# A minibinder for an ArsR-type domain

The surface this binder covers is formed mainly by two helices and the loops beside them, where small and nonpolar side chains lie among exposed backbone groups. It belongs to an HTH arsR-type domain-containing protein from Dictyobacter kobayashii.

Target sequence: MDASQIATLFSMLSDPTRLQVLHALLYAPTGELCVCDLAAGLGRDDTTISHQLRVLRQHKVVAMRKVGRVVYYRLVDEHIRQLLCMGQDHIQEEHVSGGTLDREVLQ

Starting binder, 66 residues: PIKTVEDVIEYMEENGSSFYLIERRIEQEGPKSLEELRKLLEELEKKFRSESYLERIKEILKIINQ

Here is the predicted structure of the unmutated complex.
Amino acid sequence: MDASQIATLFSMLSDPTRLQVLHALLYAPTGELCVCDLAAGLGRDDTTISHQLRVLRQHKVVAMRKVGRVVYYRLVDEHIRQLLCMGQDHIQEEHVSGGTLDREVLQ
Amino acid sequence: PIKTVEDVIEYMEENGSSFYLIERRIEQEGPKSLEELRKLLEELEKKFRSESYLERIKEILKIINQ
């Protein structure tokens, strides 16, 4: 198990602003968005959005492609998409507090 | 018929994820009337580059103006 690399991946997903960017990409009608659209849709500065995308790209969570002067971003692969969907599904589903794992660990 | 902001939100939710960024801005700005919603959408229309989102904004504006 590569715990260090997996922990880094999850750390990329743990920031609320970064998650907003990732969810916007997850649900983008064409599968990708440029910085200006993300900033406009999330009500954030272009600089803030651009910074988050660079971090995500450096850690291979998103990929970019350039069309003329415009840079478009998308989720890098289906695994990232699945992780985001699972997190959202878990939050939307009201699970029993103190699940089985928590009780077993405390033994 | 569409009479309230809530009716518009329901319309968008029926389309799944295609209105995601528009829904986020509506949630963030909290327009309380169709007139406030119209103003918000007209401002967003000026800012978006995405033809897909521009088309979706125009779709909602048509519904509000009926």

All structures and outcomes here are computed rather than measured, so read every effect on binding as a prediction.

At the start, binder helix 2 runs from target Y27 across to G43. Helix 3 and the following loop meet the region around target D37 and A40, while helix 4 rests on target P29. Each variant makes one or two swaps in the template, meaning the best design so far. Swaps always refer to binder residues.

## Binder helices 2 and 3, and helix 4 at the rim

What does L21→Y do in the middle of helix 2?

Prediction: The variant ranks far worse. In the template, L21 nestles among target A24, L33, G41 and L42, whereas with tyrosine no reliable complex emerges. This nonpolar hollow probably cannot accommodate a larger ring with a polar tip.

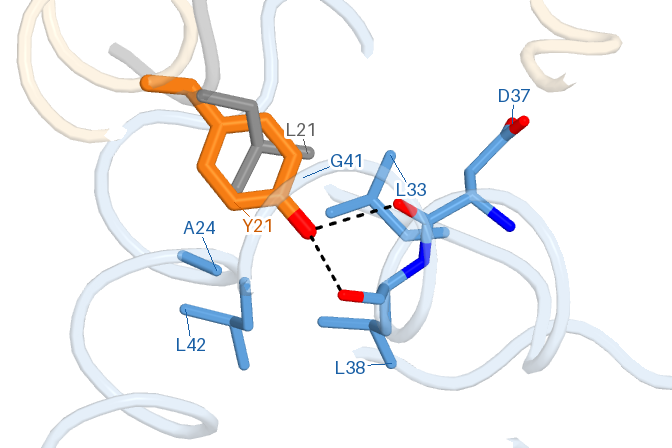
L21→Y near target A24, L33, G41 and L42, with the old side chain in gray, the new one in orange and target residues in blue. Dashes in these pictures mark polar contacts in a single prediction; the text follows the consensus of the predictions, so the two can differ.

How does Q28→I/K47→W fare, with two more hydrophobic side chains?

Prediction: Its rank is about the same, and the template stays. Isoleucine trades the Q28 hydrogen bond to the target L42 backbone for packing against that residue. Tryptophan only grazes target A40, where K47 rests. Binder R24 and R25 gain contacts with target L42 and G41, respectively, while binder F48 loses G41, so gains and losses may cancel.

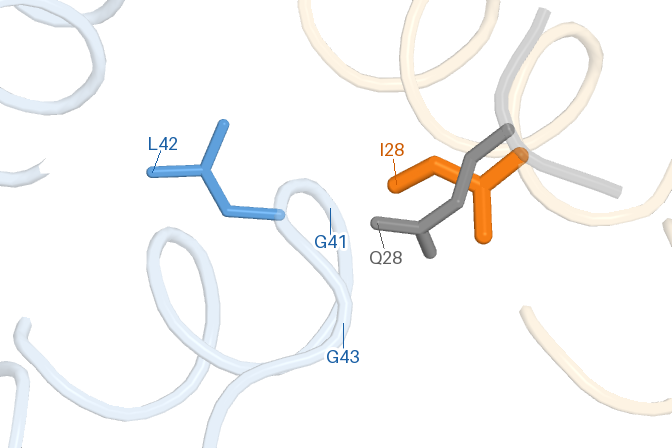
Q28→I beside target G41, L42 and G43.

What follows from R56→I in helix 4?

Prediction: The modelled interaction is essentially unchanged, and the swap is not kept. Arginine leans on target P29, but isoleucine finds no lasting partner. The hydrogen bond from binder Q28 to target L42 also disappears, suggesting that neither contact contributes much.

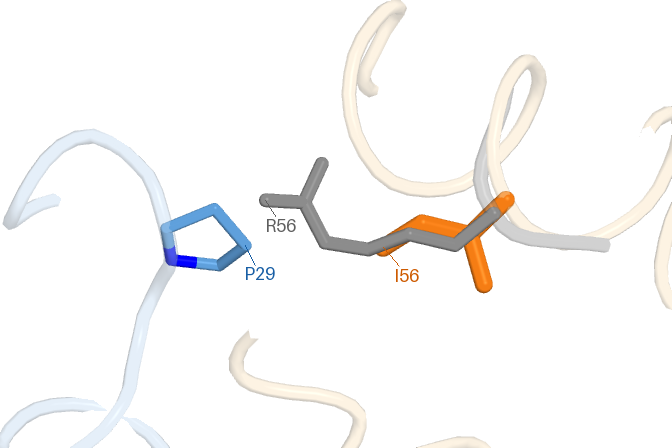
R56→I with target P29.

Does S17→D, which adds a negative charge to helix 2, make a difference?

Prediction: It ranks about level with the template, which keeps its serine. Both side chains lie against target Y27. The position seems able to take a small charged residue without benefiting from it.

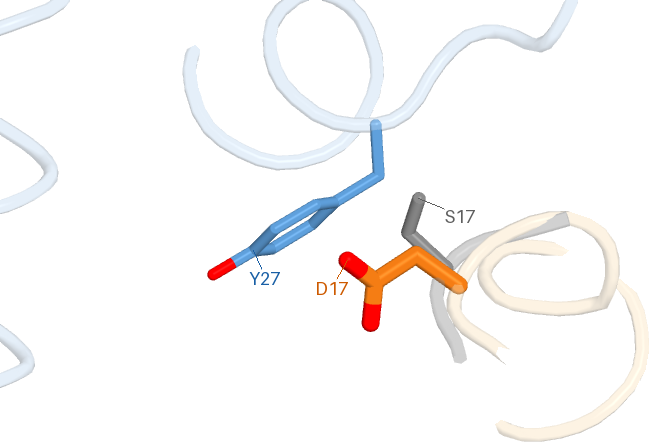
S17→D next to target Y27.

What happens when two arginines are replaced in R25→V/R56→M?

Prediction: This variant is predicted to bind worse. R25 hydrogen-bonds to the target A40 backbone and lies along G41 and G43, while the short, nonpolar valine retains only the G41 contact. Methionine still touches target P29, now joined by binder S18. The losses at position 25 are the likelier cause, though neither swap is tested alone.

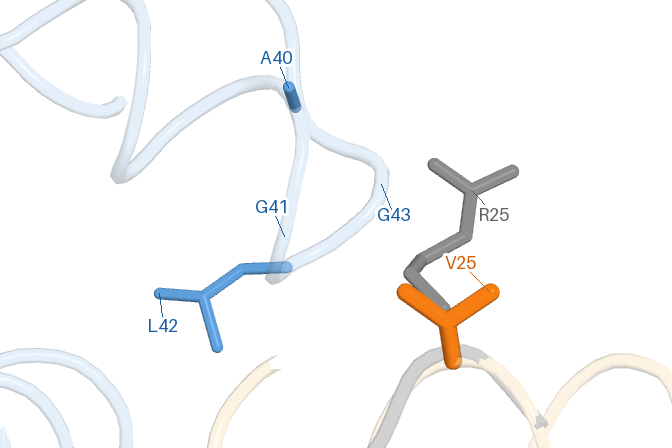
R25→V facing target A40, G41, L42 and G43.

## The end of binder helix 3 and its loop

How is K47→R, an exchange of one positive side chain for another, received?

Prediction: It is far inferior by the score. Lysine sits against target A40, and the arginine variant cannot be placed on the target with confidence. The broader guanidinium group may fit poorly, but bulk alone is no explanation, since tryptophan is tolerated here alongside Q28→I. The contacts leave this result unexplained.

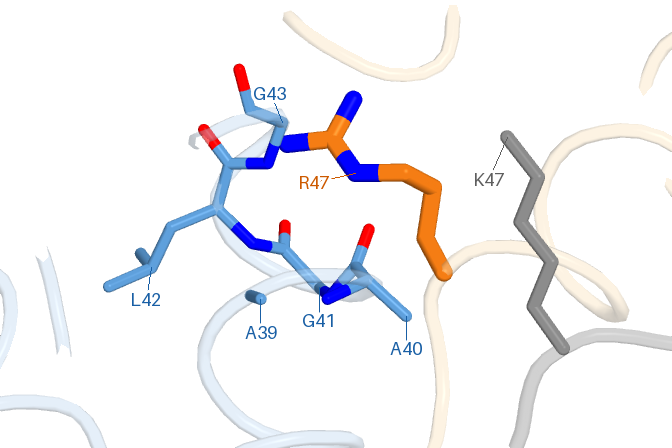
K47→R, laid onto the earlier design's pose, near target A39 through G43.

What is the effect of F48→H in the loop?

Prediction: The modelled interaction gets much weaker. F48 covers target D37 and G41, and with histidine the binding arrangement becomes uncertain. Glycine leaves its backbone open to a flat, hydrophobic ring, a role that the smaller, more polar histidine probably fills poorly.

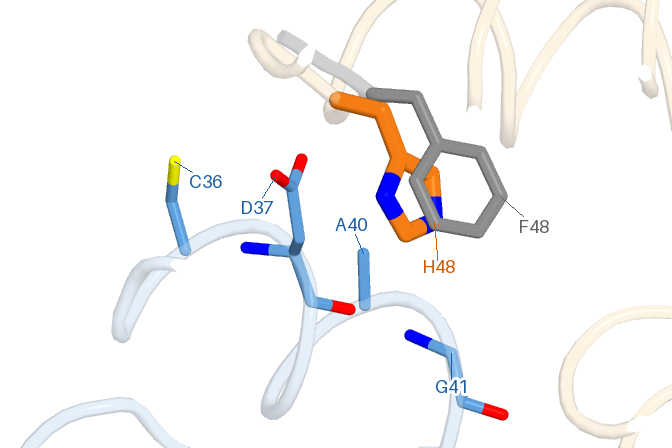
F48→H beside target C36, D37, A40 and G41.

And what about F48→S at the same position?

Prediction: This too ranks far worse. Serine has no ring to spread over target D37 and G41, and no dependable complex results. Together, the two single swaps suggest that the nonpolar face of F48 is an anchor.

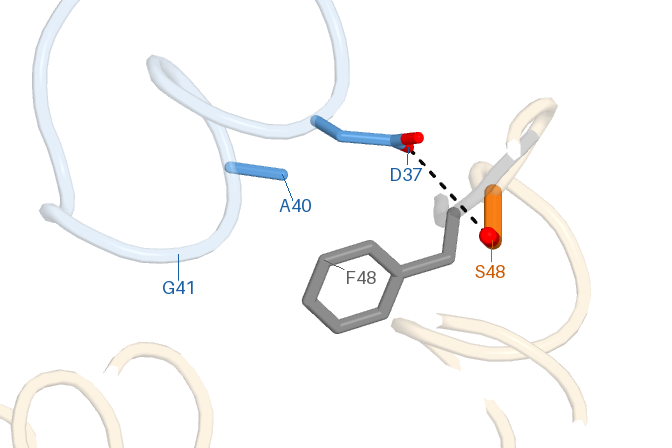
F48→S beside target D37, A40 and G41.

## Across the target from H23 to R44

Where does Y20→Q/R56→W leave the design?

Prediction: It is expected to be a weaker binder. Y20 spans target H23, A24 and Y27, while glutamine reaches only Y27. Tryptophan fails to hold the R56 contact with target P29. Binder S17, Q28 and S52 also lose contacts, and the new one between binder S18 and target P29 apparently does not compensate.

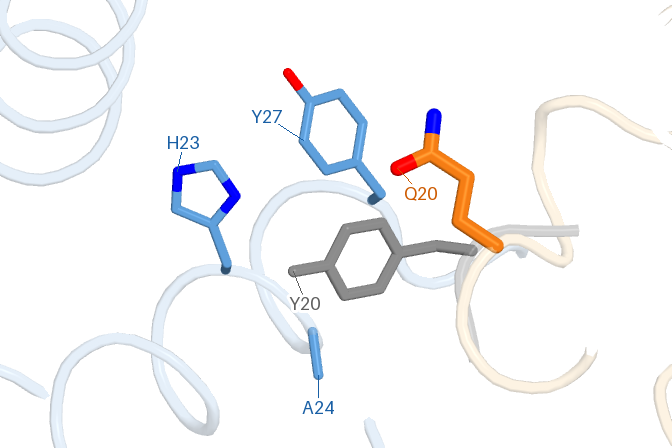
Y20→Q against target H23, A24 and Y27.

What if the pairing is Y20→Q/R56→S?

Prediction: The result roughly ties with the template and is not carried forward. Glutamine again touches only target Y27, and serine has no stable partner. Binder S18 and R24 gain contacts, while L21, Q28 and K47 each lose one. The tyrosine therefore looks replaceable. Because this variant and the previous one differ only at position 56, tryptophan appears to be the liability in that pairing.

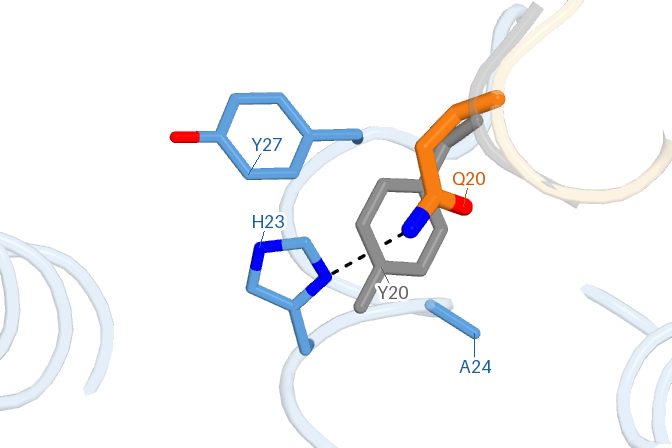
Y20→Q with target H23, A24 and Y27 alongside.

How does S18→F/L21→M compare with the template?

Prediction: It ranks worse. Phenylalanine settles on target P29, which serine hardly reaches, and methionine adds target L38 to the leucine's partners. However, binder Q28 loses its hydrogen bond and binder R56 leaves target P29. The new side chains may shift the helix unfavorably, although the pair does not reveal which is responsible.

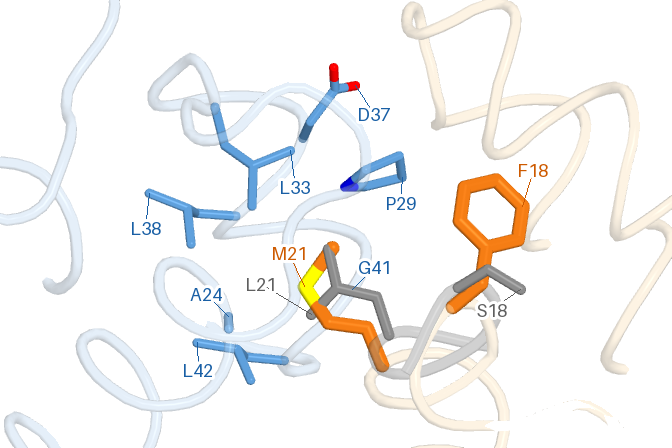
S18→F/L21→M among target A24, P29, L33, L38, G41 and L42.

What comes of Q28→K near the end of helix 2?

Prediction: The variant is predicted to bind better and becomes the template. Lysine gives up the hydrogen bond to target L42 and lies against G43. Binder R25 gains a backbone-to-backbone hydrogen bond with target G41, and binder L44 now meets target A40. Closer seating may outweigh the repulsion between lysine and the nearby target R44. That backbone bond is unlikely to be the whole reason, as it also appears with Q28→I/K47→W.

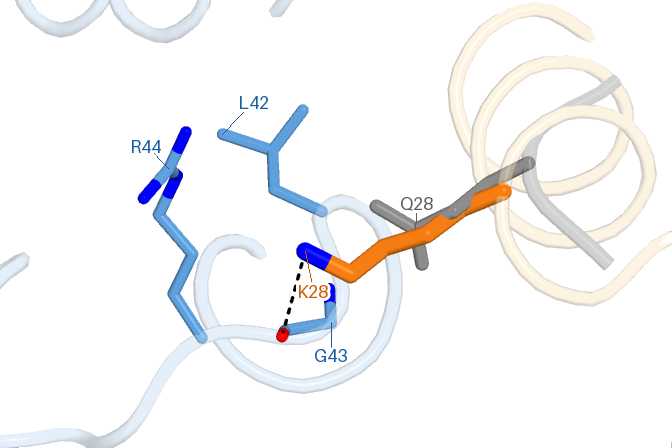
Q28→K near target L42, G43 and R44.

## Around target A40 and G41, and out to binder helix 1

With K28 in place, what does L21→A/R25→M do?

Prediction: The modelled interaction gets far weaker, with no trustworthy placement of the binder. Alanine probably underfills the leucine's hollow by target A24 and L42, and methionine cannot supply the arginine's side-chain hydrogen bond to target A40. Either loss, or both, could be responsible.

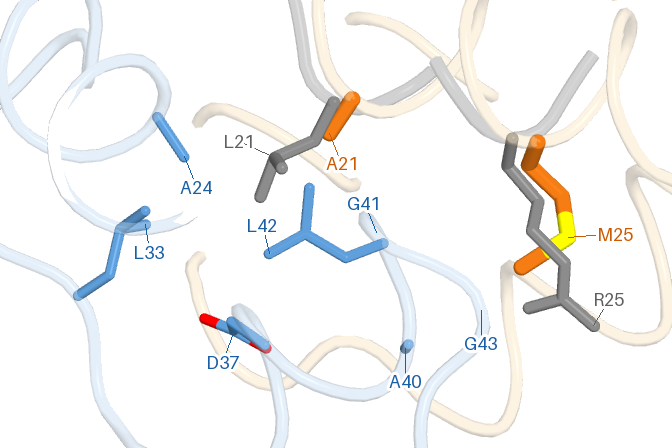
L21→A/R25→M near target A24, L33 and A40 through G43.

How does the design respond to L44→R in helix 3?

Prediction: It is expected to be a much weaker binder. Binder L44 makes a nonpolar contact with target A40, and the arginine variant has no well-defined bound position. A long, charged side chain plausibly disrupts this packing or that between the binder's own helices.

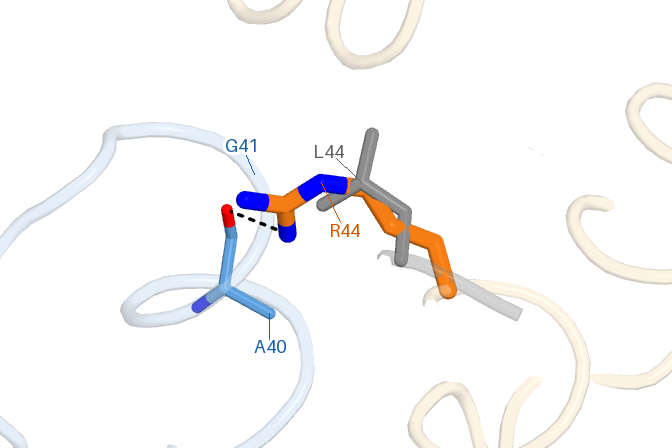
Binder L44→R beside target A40 and G41.

What results from R25→W/F48→I?

Prediction: The pair is far inferior by the score. In the template, R25 and F48 converge on target A40 and G41, but the variant yields no convincing complex. Tryptophan lacks the arginine's flexible reach and isoleucine lacks the flat ring, so both may fit this stretch poorly.

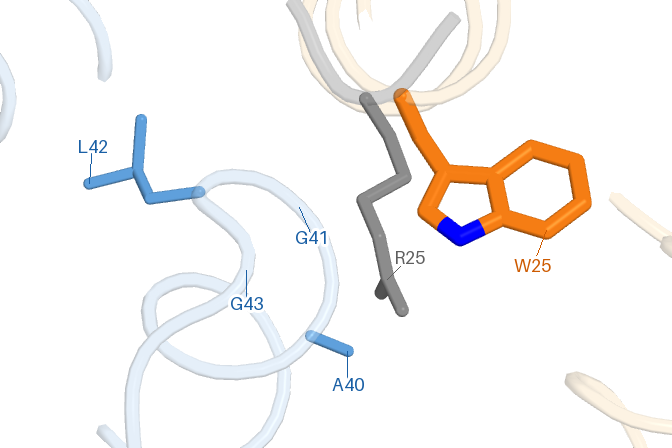
R25→W facing target A40 through G43.

Does E14→R/N15→Q in helix 1 change anything?

Prediction: It ranks better, and both swaps join K28 in the template. Neither position touches the target consistently before or after, so direct contacts do not explain the gain. The charge reversal might alter long-range electrostatics, and glutamine generally suits a helix better than asparagine, but both ideas are conjecture.

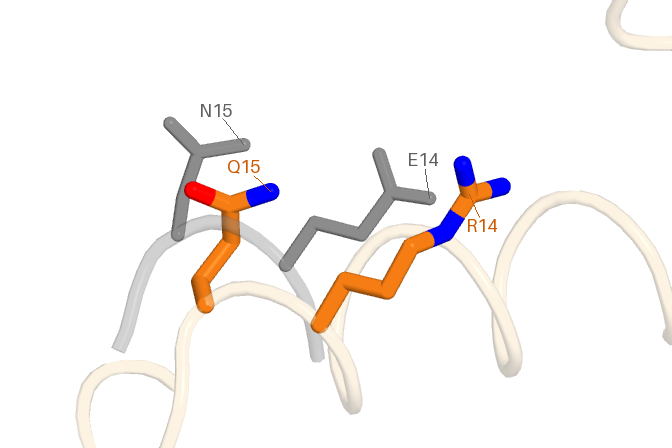
E14→R/N15→Q, with no target residue close enough to be drawn.

How does R25→H/L44→M perform on this template?

Prediction: It is predicted to bind far worse. Histidine still hydrogen-bonds to the backbone of target A40 and G41, but no longer reaches G43. Methionine drops the leucine's contact with target A40, and binder R24 parts from target L42. Hydrogen bonds alone seem insufficient when the surrounding packing is lost, though the effects of the two swaps cannot be separated.

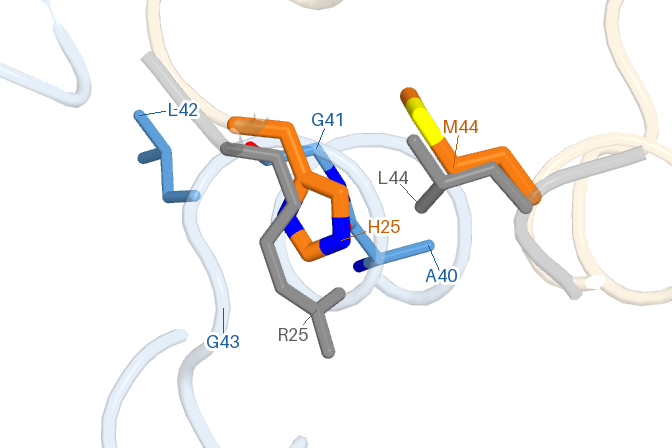
R25→H/L44→M around target A40 through G43.

What do two tyrosines, L21→Y/F48→Y, bring?

Prediction: The variant ranks far worse. In the template, L21 meets target A24, G41 and L42, and F48 covers target D37, A40 and G41. With the tyrosines, no reliable arrangement is found. L21→Y is already very costly on its own in the starting design, so this says little about tyrosine at position 48.

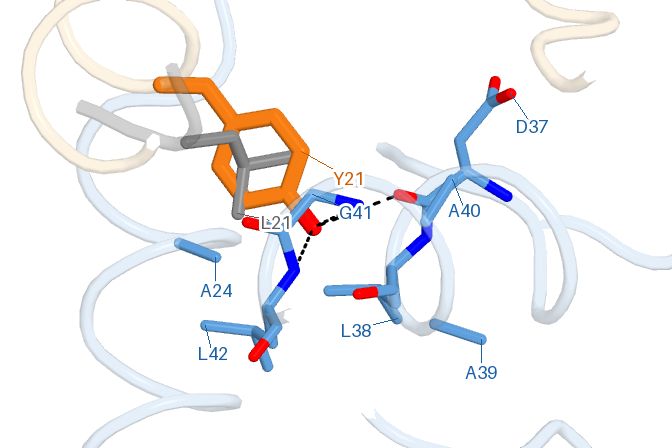
L21→Y among target A24 and D37 through L42.

## The whole interface

The best design carries E14→R/N15→Q/Q28→K and ranks far better than the start.

Final sequence: PIKTVEDVIEYMERQGSSFYLIERRIEKEGPKSLEELRKLLEELEKKFRSESYLERIKEILKIINQ

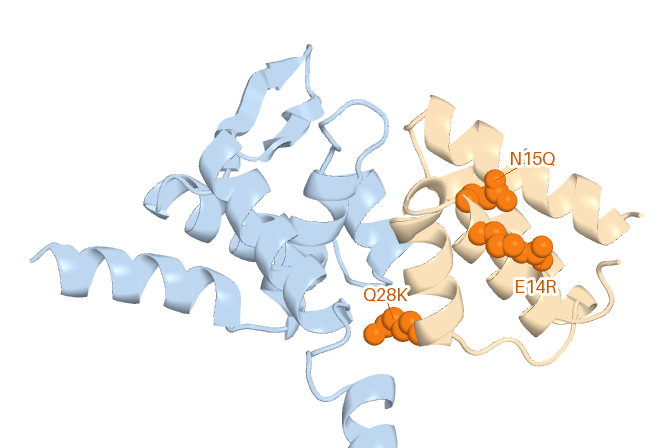
The final complex, with the target in pale blue, the binder in pale orange and the side chains changed by E14→R/N15→Q/Q28→K as orange spheres.

The predictions favor a binder that closely surrounds target A40, G41 and L42. That means leucine at binder position 21 for the nonpolar hollow, phenylalanine at 48 as a flat cover, and leucine at 44 and lysine at 47 against target A40. Arginine at 25 combines hydrogen bonding to the target backbone with packing, although its support comes only from paired swaps. Binder R49 and S50 hydrogen-bond through their backbones to target D37, and binder Y53 rests on target P29 and L33, but these positions are untested.

Toward the edges, the predictions favor lysine at binder position 28 and, away from the target, R14 together with Q15. Positions 17, 20 and 56 accept some alternatives without gain. The changes to avoid are tyrosine at 21, histidine or serine at 48, and arginine at 44 or 47, with caution about replacing R25. In these models, preserving the fit around target G41 counts for more than adding hydrophobic bulk.